Client: This site combines exposed strands, nonpolar side chains, amides and acids, so a binder has to cover greasy surface while giving polar groups a substitute for water. The target is a TusA family sulfurtransferase from Aeromonadales, and the binder is a nanobody.

Target sequence: METLDARGWRCPMPLLKVKLWLKSAAAGQQLRLTIDDAGSRQDIPNYLANTAQPFQVVEDHDTHLILVLAKSPKE

Starting nanobody: EVQLVESGGGVVQPGRSLRLSCAASGFTFKYRQMHWVRQAPGKGLEWIGNIYWRGITKYNPSLKSLVTISRDDSTNTLYLQMNSLRAEDTAIYYCARPSLFGSPSTLDFDYWGKGTLVTVSS

A model of the two together, with the target as the first chain:
Amino acid sequence: METLDARGWRCPMPLLKVKLWLKSAAAGQQLRLTIDDAGSRQDIPNYLANTAQPFQVVEDHDTHLILVLAKSPKE
Amino acid sequence: EVQLVESGGGVVQPGRSLRLSCAASGFTFKYRQMHWVRQAPGKGLEWIGNIYWRGITKYNPSLKSLVTISRDDSTNTLYLQMNSLRAEDTAIYYCARPSLFGSPSTLDFDYWGKGTLVTVSS
């Protein structure tokens, strides 16, 4: 499973990376993402939910958020 | 060890309200998106709605005005509030946890409760 530690990245950079990853990923590929920027911690889950992309929360700490997101399989 | 247990079903009169509960155990409930699904007698499964971690909800548009989904992460409990119940709301109501790839359209859930029966009759 691909990983990205984006701690220290500021909004909008983590969201832009997620969008690029979703654009290039094959169906069923997964990304483990670590983020700490307050804007990104809100905007990324909202974006994934609004675009029906699956994700799971691994950890929601005061200092960081870890998600696993996946490229939706066809259908 | 993952368990989902629905409760609160029963016989209710039309026009009444009812709140269903789903007790969750065996996983980190507060991190997981949870869904409600129902099945009326002789019908297929109908998705009611979901609630994300931190409480964002989405609803089946046909049911949006009739139902409210909430969660209490301190007690690992999912709720479904139903209002103005009608005979057509008679169904078995299930709570479910989606697989990573689950969506409302695929009903791809890795764990389901056993269901709780709601009968709306005069």
């Amino acid at each position: 499973m691909e990983t990205l530690d984006a701690r220290g990245w500021r909004c909008p950079m983590p969201l832009l990376k997620v969008k690029l990853w979703l654009k290039s990923a094959a169906a069923g590929q997964q990304l483990r993402l670590t983020i700490d920027d307050a804007g990104s911690r809100q905007d990324i889950p909202n974006y994934l939910a609004n675009t029906a992309q699956p994700f799971q929360v691994v950890e929601d700490h005061d200092t960081h958020l870890i998600l696993v997101l996946a490229k939706s399989p066809k259908e | 060890e993952v368990q989902l247990v629905e409760s609160g079903g029963g016989v209710v009169q039309p026009g009444r309200s009812l709140r269903l509960s789903c007790a969750a155990s065996g996983f980190t409930f507060k991190y997981r998106q949870m869904h409600w699904v129902r099945q009326a007698p002789g019908k297929g499964l109908e998705w009611i709605g979901n609630i994300y971690w931190r409480g964002i909800t989405k609803y089946n548009p046909s049911l949006k005005s009739l139902v409210t989904i909430s969660r209490d992460d301190s007690t690992n409990t999912l709720y479904l509030q139903m209002n103005s119940l009608r005979a057509e709301d008679t169904a078995i109501y299930y709570c479910a946890r989606p697989s990573l790839f689950g969506s409302p359209s695929t009903l791809d859930f890795d764990y389901w409760g056993k269901g709780t029966l709601v009968t709306v009759s005069s």

Consultant: Every structure and binding effect here is a computer prediction, not a measurement. Numbering is sequential along each chain, with no antibody scheme. Swaps are always in the binder, and each mutant is compared with the parent sequence, the best design so far.

Client: What about W53Y? This CDR2 tryptophan rests on target P45, F55, V57 and L65 and hydrogen-bonds to D60.

Consultant: It is about level by the score, so the parent sequence stays. Tyrosine gives up target L65 but keeps the other partners, probably because it too combines an aromatic ring with a hydrogen-bond donor.

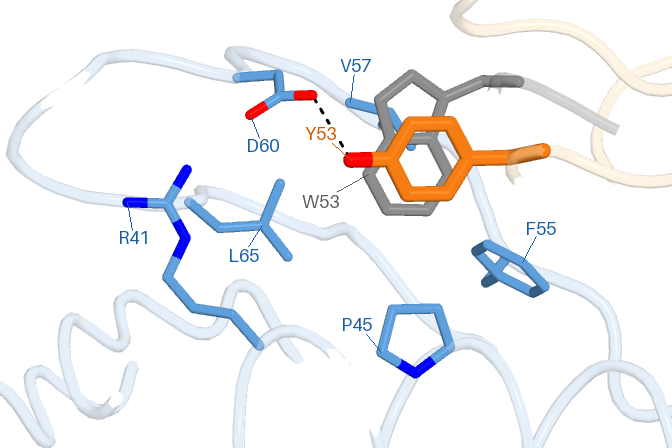
W53Y, with the old side chain gray, the new one orange, and target residues including P45, F55 and D60 blue. The close-ups each come from a single predicted structure, whose polar contacts are dashed; a bond that most other predictions lack is treated as absent in the text.

Client: Suppose W53Y comes with K58N and T106G. K58 in CDR2 hydrogen-bonds to target N50, while T106 in CDR3 has no lasting contact.

Consultant: That mutant is inferior by the score and is dropped. It has no reliable modelled placement, so contacts cannot tell us why.

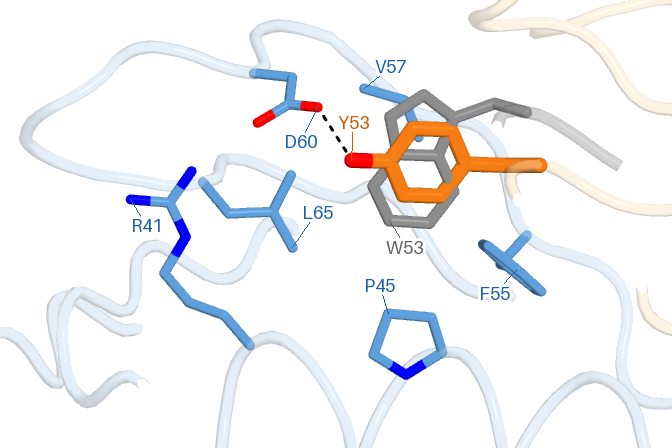
The W53Y swap of this mutant, near target P45, F55, V57 and D60.

Client: And just W53Y and K58N, changing the same ring and the partner of target N50?

Consultant: The pair roughly ties with the parent sequence and is not kept. Y53 sits as before, and N58 only grazes target A49. The comparison implicates T106G in the previous loss, perhaps because glycine loosens CDR3.

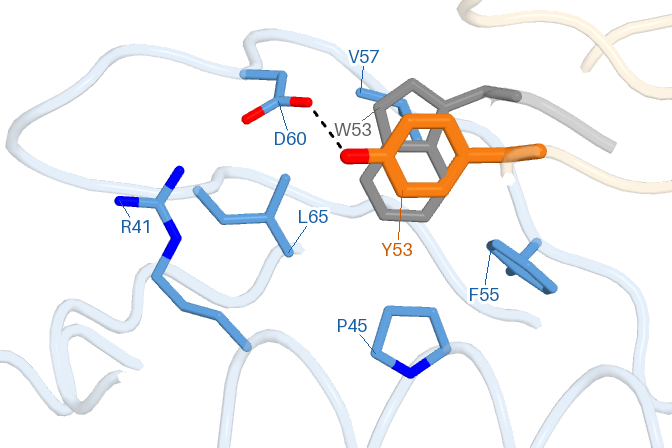
W53Y in the double mutant, beside target P45, V57 and D60.

Client: What does K30R do? That CDR1 lysine has no regular partner on the target.

Consultant: Predicted stability is essentially unchanged, and the parent sequence stands. Arginine preserves the charge and likewise finds no lasting contact.

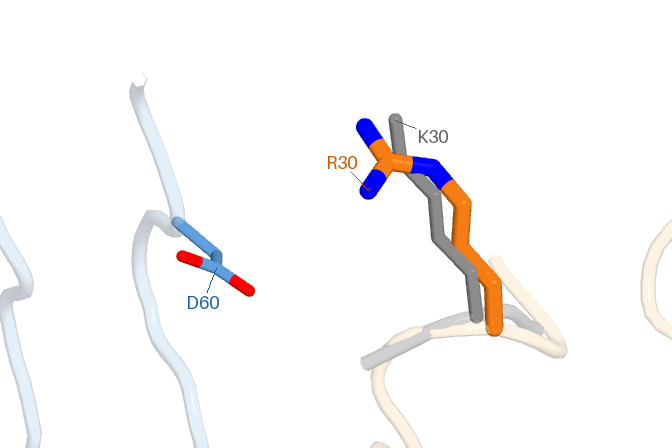
K30R, shown with target D60.

Client: How about W53L, replacing the ring that lies on target P45, F55, V57 and L65?

Consultant: It is predicted to destabilize the complex greatly, and no dependable pose emerges. Leucine has neither a flat aromatic face nor a side-chain donor for target D60, which suggests that hydrophobicity alone is insufficient here.

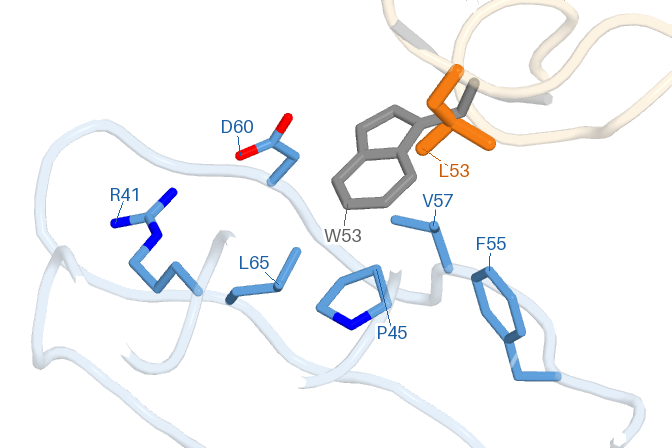
W53L laid onto the earlier design's pose, with target P45, F55, D60 and L65.

Client: What if K30R and W53Y are combined, changing the unengaged lysine and the tryptophan bonded to target D60?

Consultant: Together they are predicted to stabilize the complex, and both enter the parent sequence. R30 now forms a salt bridge with target D60 and hydrogen-bonds to its backbone, while Y53 also bonds to D60. Binder R54 settles against target Q42 and P45, and binder I56 against target N46. Neither swap helps alone, so perhaps the smaller ring permits a fit in which arginine reaches the acid.

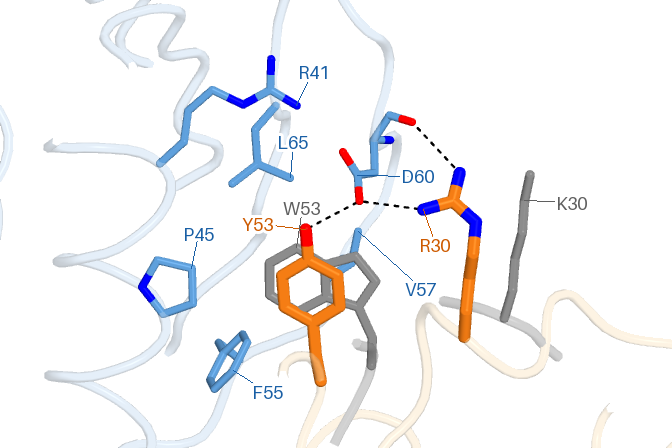
W53Y and K30R, with target P45, V57 and D60.

Client: What happens with P98L, at a CDR3 proline with no steady hold on the target?

Consultant: This mutant is superior by the score and is carried forward. Leucine makes no lasting contact either, but binder F101 gains packing on target Q56. Removing proline's backbone constraint may let the loop sit better.

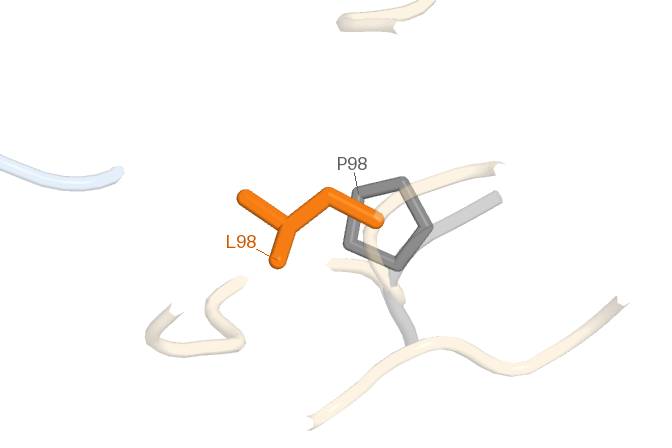
P98L, with no target residue near enough to draw.

Client: Consider R54G, K58N and S99N. R54 lies against target Q42 and P45, K58 now just brushes target A49 and N50, and S99 in CDR3 is unengaged.

Consultant: The set is far inferior by the score. G54 loses the arginine's contacts, while N58 and N99 merely skim target A49 and Q56, respectively. Lost packing may contribute, but no single swap can be blamed.

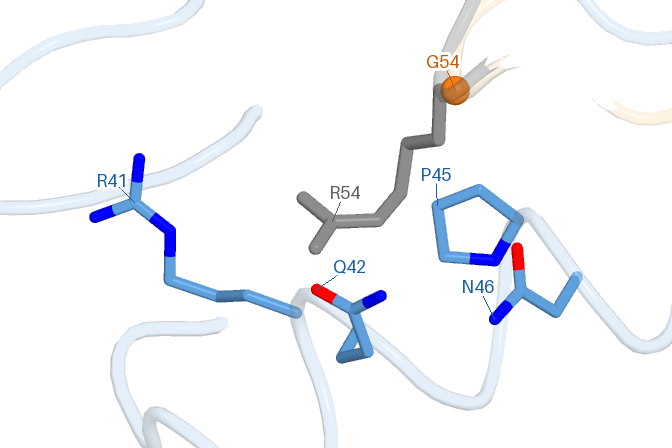
R54G, beside target R41, Q42, P45 and N46.

Client: And R54G and S99N with R32L instead? R32, in CDR1, has no consistent target contact.

Consultant: The score is about even, and the parent sequence is retained. The binder shifts: N99 hydrogen-bonds to target Q56, which L32 grazes, and binder Y31 and Q33 bond to the backbone of target V57 and F55. G54 has no partner, and R30 loses its backbone bond to target D60. Gains and losses appear to cancel, so R54 is dispensable in at least this setting.

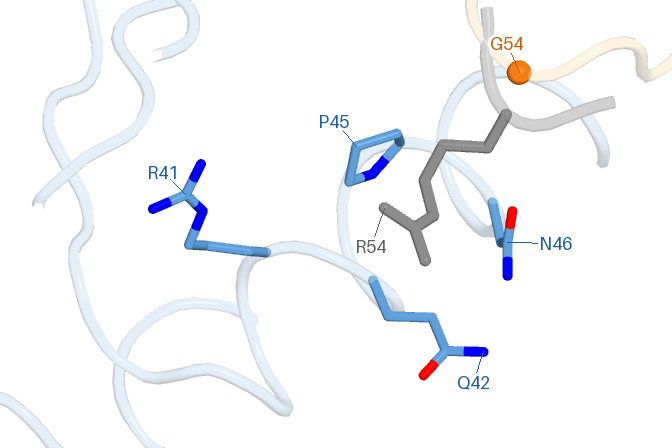
The R54G swap of this mutant, with target Q42 and P45.

Client: Then what about R32L alone, at that same unengaged arginine?

Consultant: A large destabilization of the complex is predicted, with no trustworthy pose. The contacts do not explain it. Since the previous mutant tolerates leucine here, its effect seems to depend on the accompanying swaps.

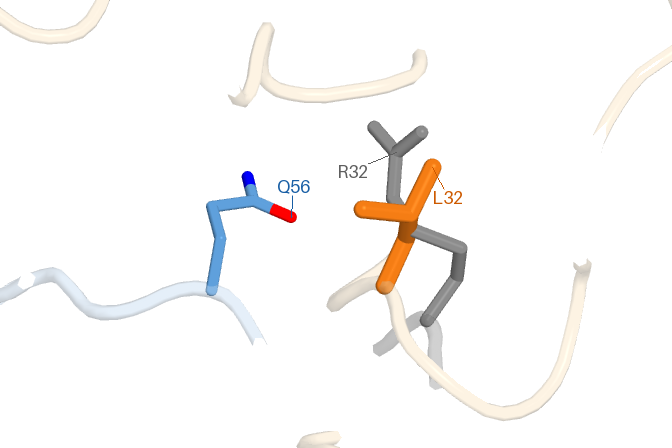
R32L, shown with target Q56.

Client: How do T28K, R32Y and Y52F fare? Neither CDR1 residue holds the target, but Y52 in CDR2 rests on target A49 and hydrogen-bonds to its backbone.

Consultant: They come out inferior by the score. K28 stays unengaged, Y32 leans on target Q56 as binder F101 loses it, and F52 meets target A49 and F55. Phenylalanine lacks the hydroxyl for the backbone bond, a plausible cost, though the swaps are not separated.

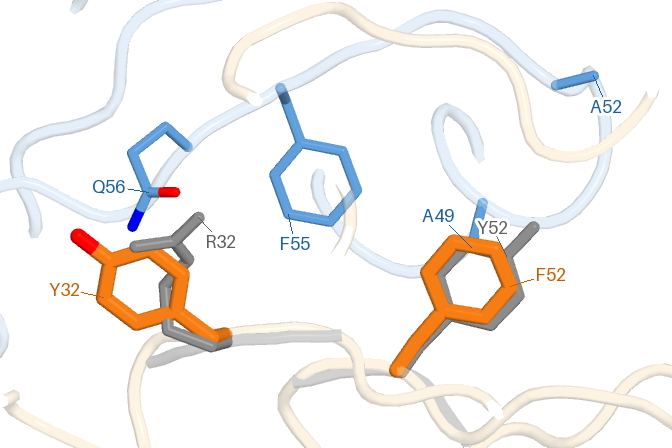
Y52F and R32Y, with target A49, F55 and Q56.

Client: Take K58N, S99N and D108N. K58 lightly touches target A49 and N50, and the two CDR3 residues have no regular partners.

Consultant: This combination is predicted to stabilize the complex and becomes the parent sequence. The asparagines do little directly: N58 brushes target A49, N99 brushes target Q56, and N108 is unengaged. But the pose shifts, bringing binder Y31 onto target V58 and binder R32 onto target Q56, while Y52 bonds to the backbone of target Q53. That seating may outweigh the loss of R54's packing and R30's bond to the target backbone. The credit belongs to the set.

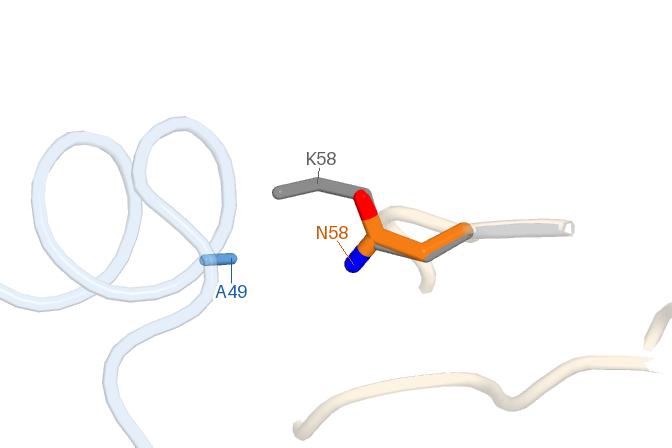
K58N near target A49, with the old binder laid onto the new pose.

Client: What about Y31K? The CDR1 tyrosine lies along target V57, V58, E59 and D60, bonding to the backbone of D60.

Consultant: By the score it is far inferior. Lysine keeps only target V57. Despite the nearby acids, a flexible cation apparently cannot replace a broad ring covering the strand.

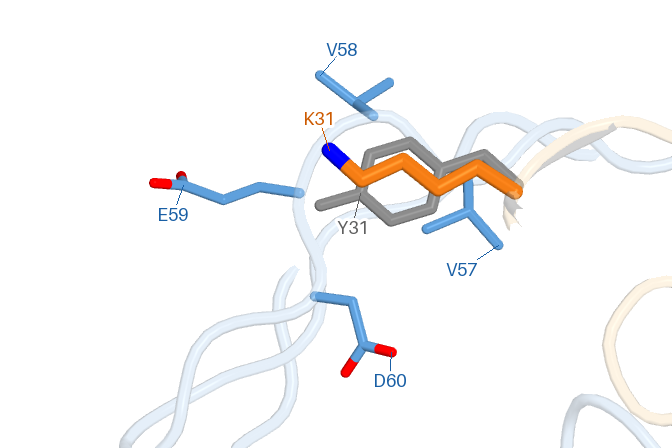
Y31K, alongside target V57, V58, E59 and D60.

Client: And going back with Y53W? Y53 currently touches target P45, F55 and V57 and hydrogen-bonds to D60.

Consultant: The reversal is predicted to destabilize the complex. Tryptophan reaches target L65 but loses the hydrogen bond, and binder R30 no longer rests on target D60. The rings are interchangeable in the starting design, so tyrosine's advantage probably depends on its surroundings, including R30.

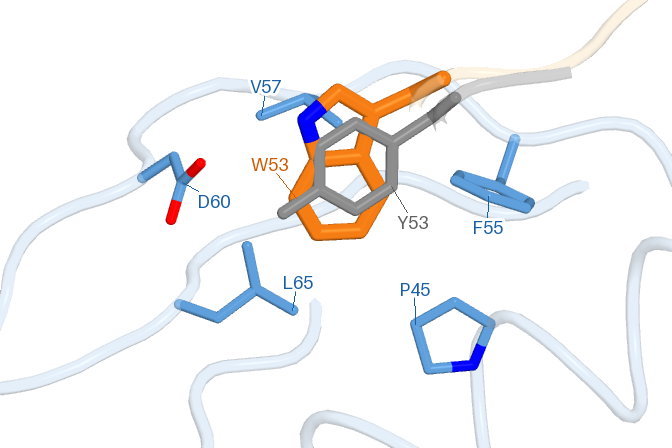
Y53W, among target P45, F55, V57, D60 and L65.

Client: What of Y52V with I56W, both in CDR2? Y52 contacts target A49, Q53 and F55, including that backbone bond, and I56 sits on target N46 and A49.

Consultant: The prediction is a greatly destabilized complex. V52 retains only target F55, while W56 covers target A49 and N50 and bonds to the A49 backbone. Those gains may not repay the lost tyrosine, or the added bulk may itself be costly.

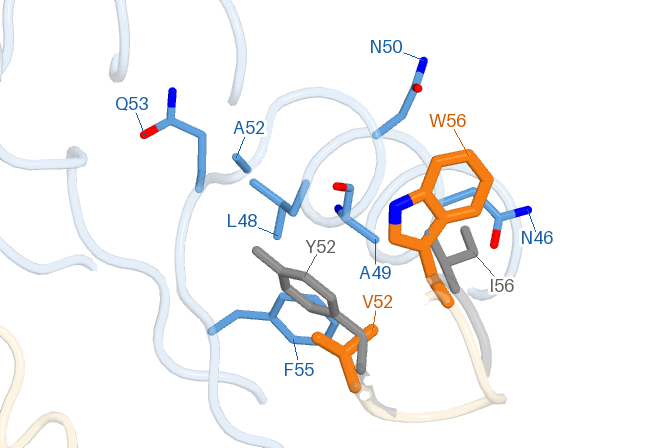
Y52V and I56W, with target N46, A49, N50, Q53 and F55.

Client: Suppose Y53W, N58K and N99S revert together. Y53 bonds to target D60, and the asparagines skim target A49 and Q56.

Consultant: That mutant is far inferior by the score. W53 keeps a bond to target D60, K58 makes only light contact, and S99 has no steady partner. The binder shifts, and the salt bridge to target D60 passes from R30 to R54, which sits near the like-charged target R41. Y52 also loses its backbone bond. Repulsion and lost anchoring could both contribute.

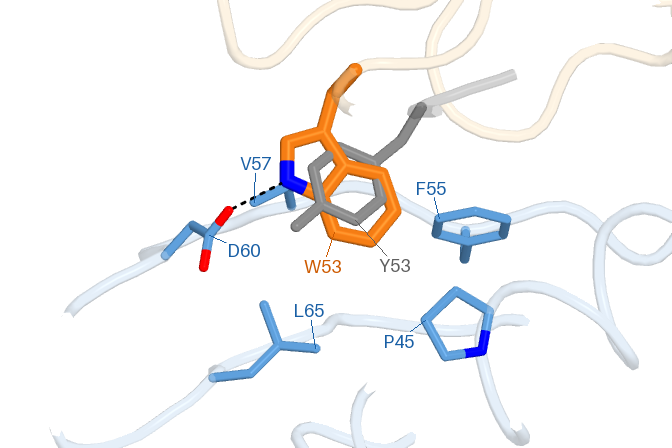
Y53W in the triple reversion, near target F55, D60 and L65.

Client: How does Y31N do, replacing the ring spread over target V57 through D60?

Consultant: It is predicted to destabilize the complex, so tyrosine stays. N31 touches only target V57, with a backbone-to-backbone hydrogen bond, and binder R54 loses a bond to target Q42. As with lysine, reduced coverage of the strand is the likely cost.

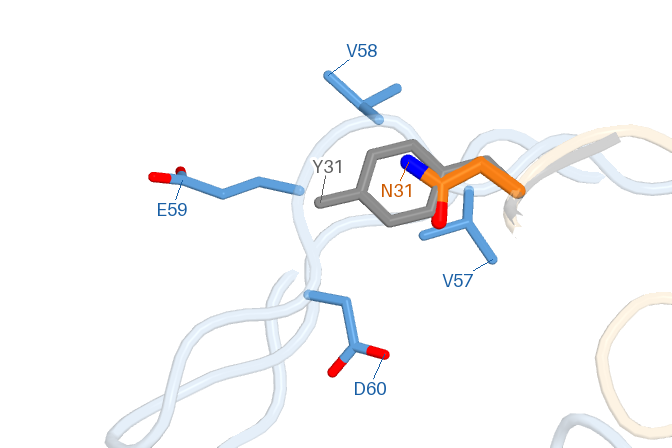
Y31N, beside target V57, V58, E59 and D60.

Client: Which design is best overall?

Consultant: The one carrying K30R, W53Y, K58N, P98L, S99N and D108N. It is far superior to the start by the score, with moderate confidence in its predicted interface.

Final nanobody: EVQLVESGGGVVQPGRSLRLSCAASGFTFRYRQMHWVRQAPGKGLEWIGNIYYRGITNYNPSLKSLVTISRDDSTNTLYLQMNSLRAEDTAIYYCARLNLFGSPSTLNFDYWGKGTLVTVSS

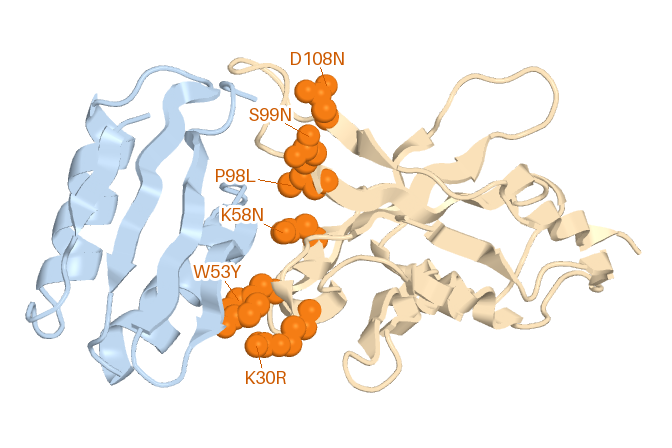
The final complex, with the target pale blue, the binder pale orange, and side chains that differ from the start as orange spheres.

Client: So what does this target want from a binder?

Consultant: The predictions favor aromatic rings that also donate hydrogen bonds. Binder Y31 covers the target strand from V57 to D60. Y52 rests on target A49 and F55 and bonds to the Q53 backbone. Y53 covers target P45, F55 and V57 and bonds to D60, working best alongside binder R30, which supplies the salt bridge to that acid.

Around them, binder R32 hydrogen-bonds to target Q56, and binder R54 to target Q42 and the R41 backbone. Nonpolar side chains complete the modelled interface: I56 on target N46 and A49, L100 across target P54 to Q56, V68 and A70, F101 on target M1, Q56 and V68, and L107 on target P54. Those three CDR3 residues are never swapped, so their support comes from contacts alone.

The predictions argue against lysine or asparagine at binder position 31, leucine at 53, leucine alone at 32, and probably glycine at 106. More tentatively, they disfavor replacing Y52 or bringing positive charge close to target R41. They also favor judging swaps in combination, including loop positions away from the target, because the same side chain can fare differently as its neighbors change.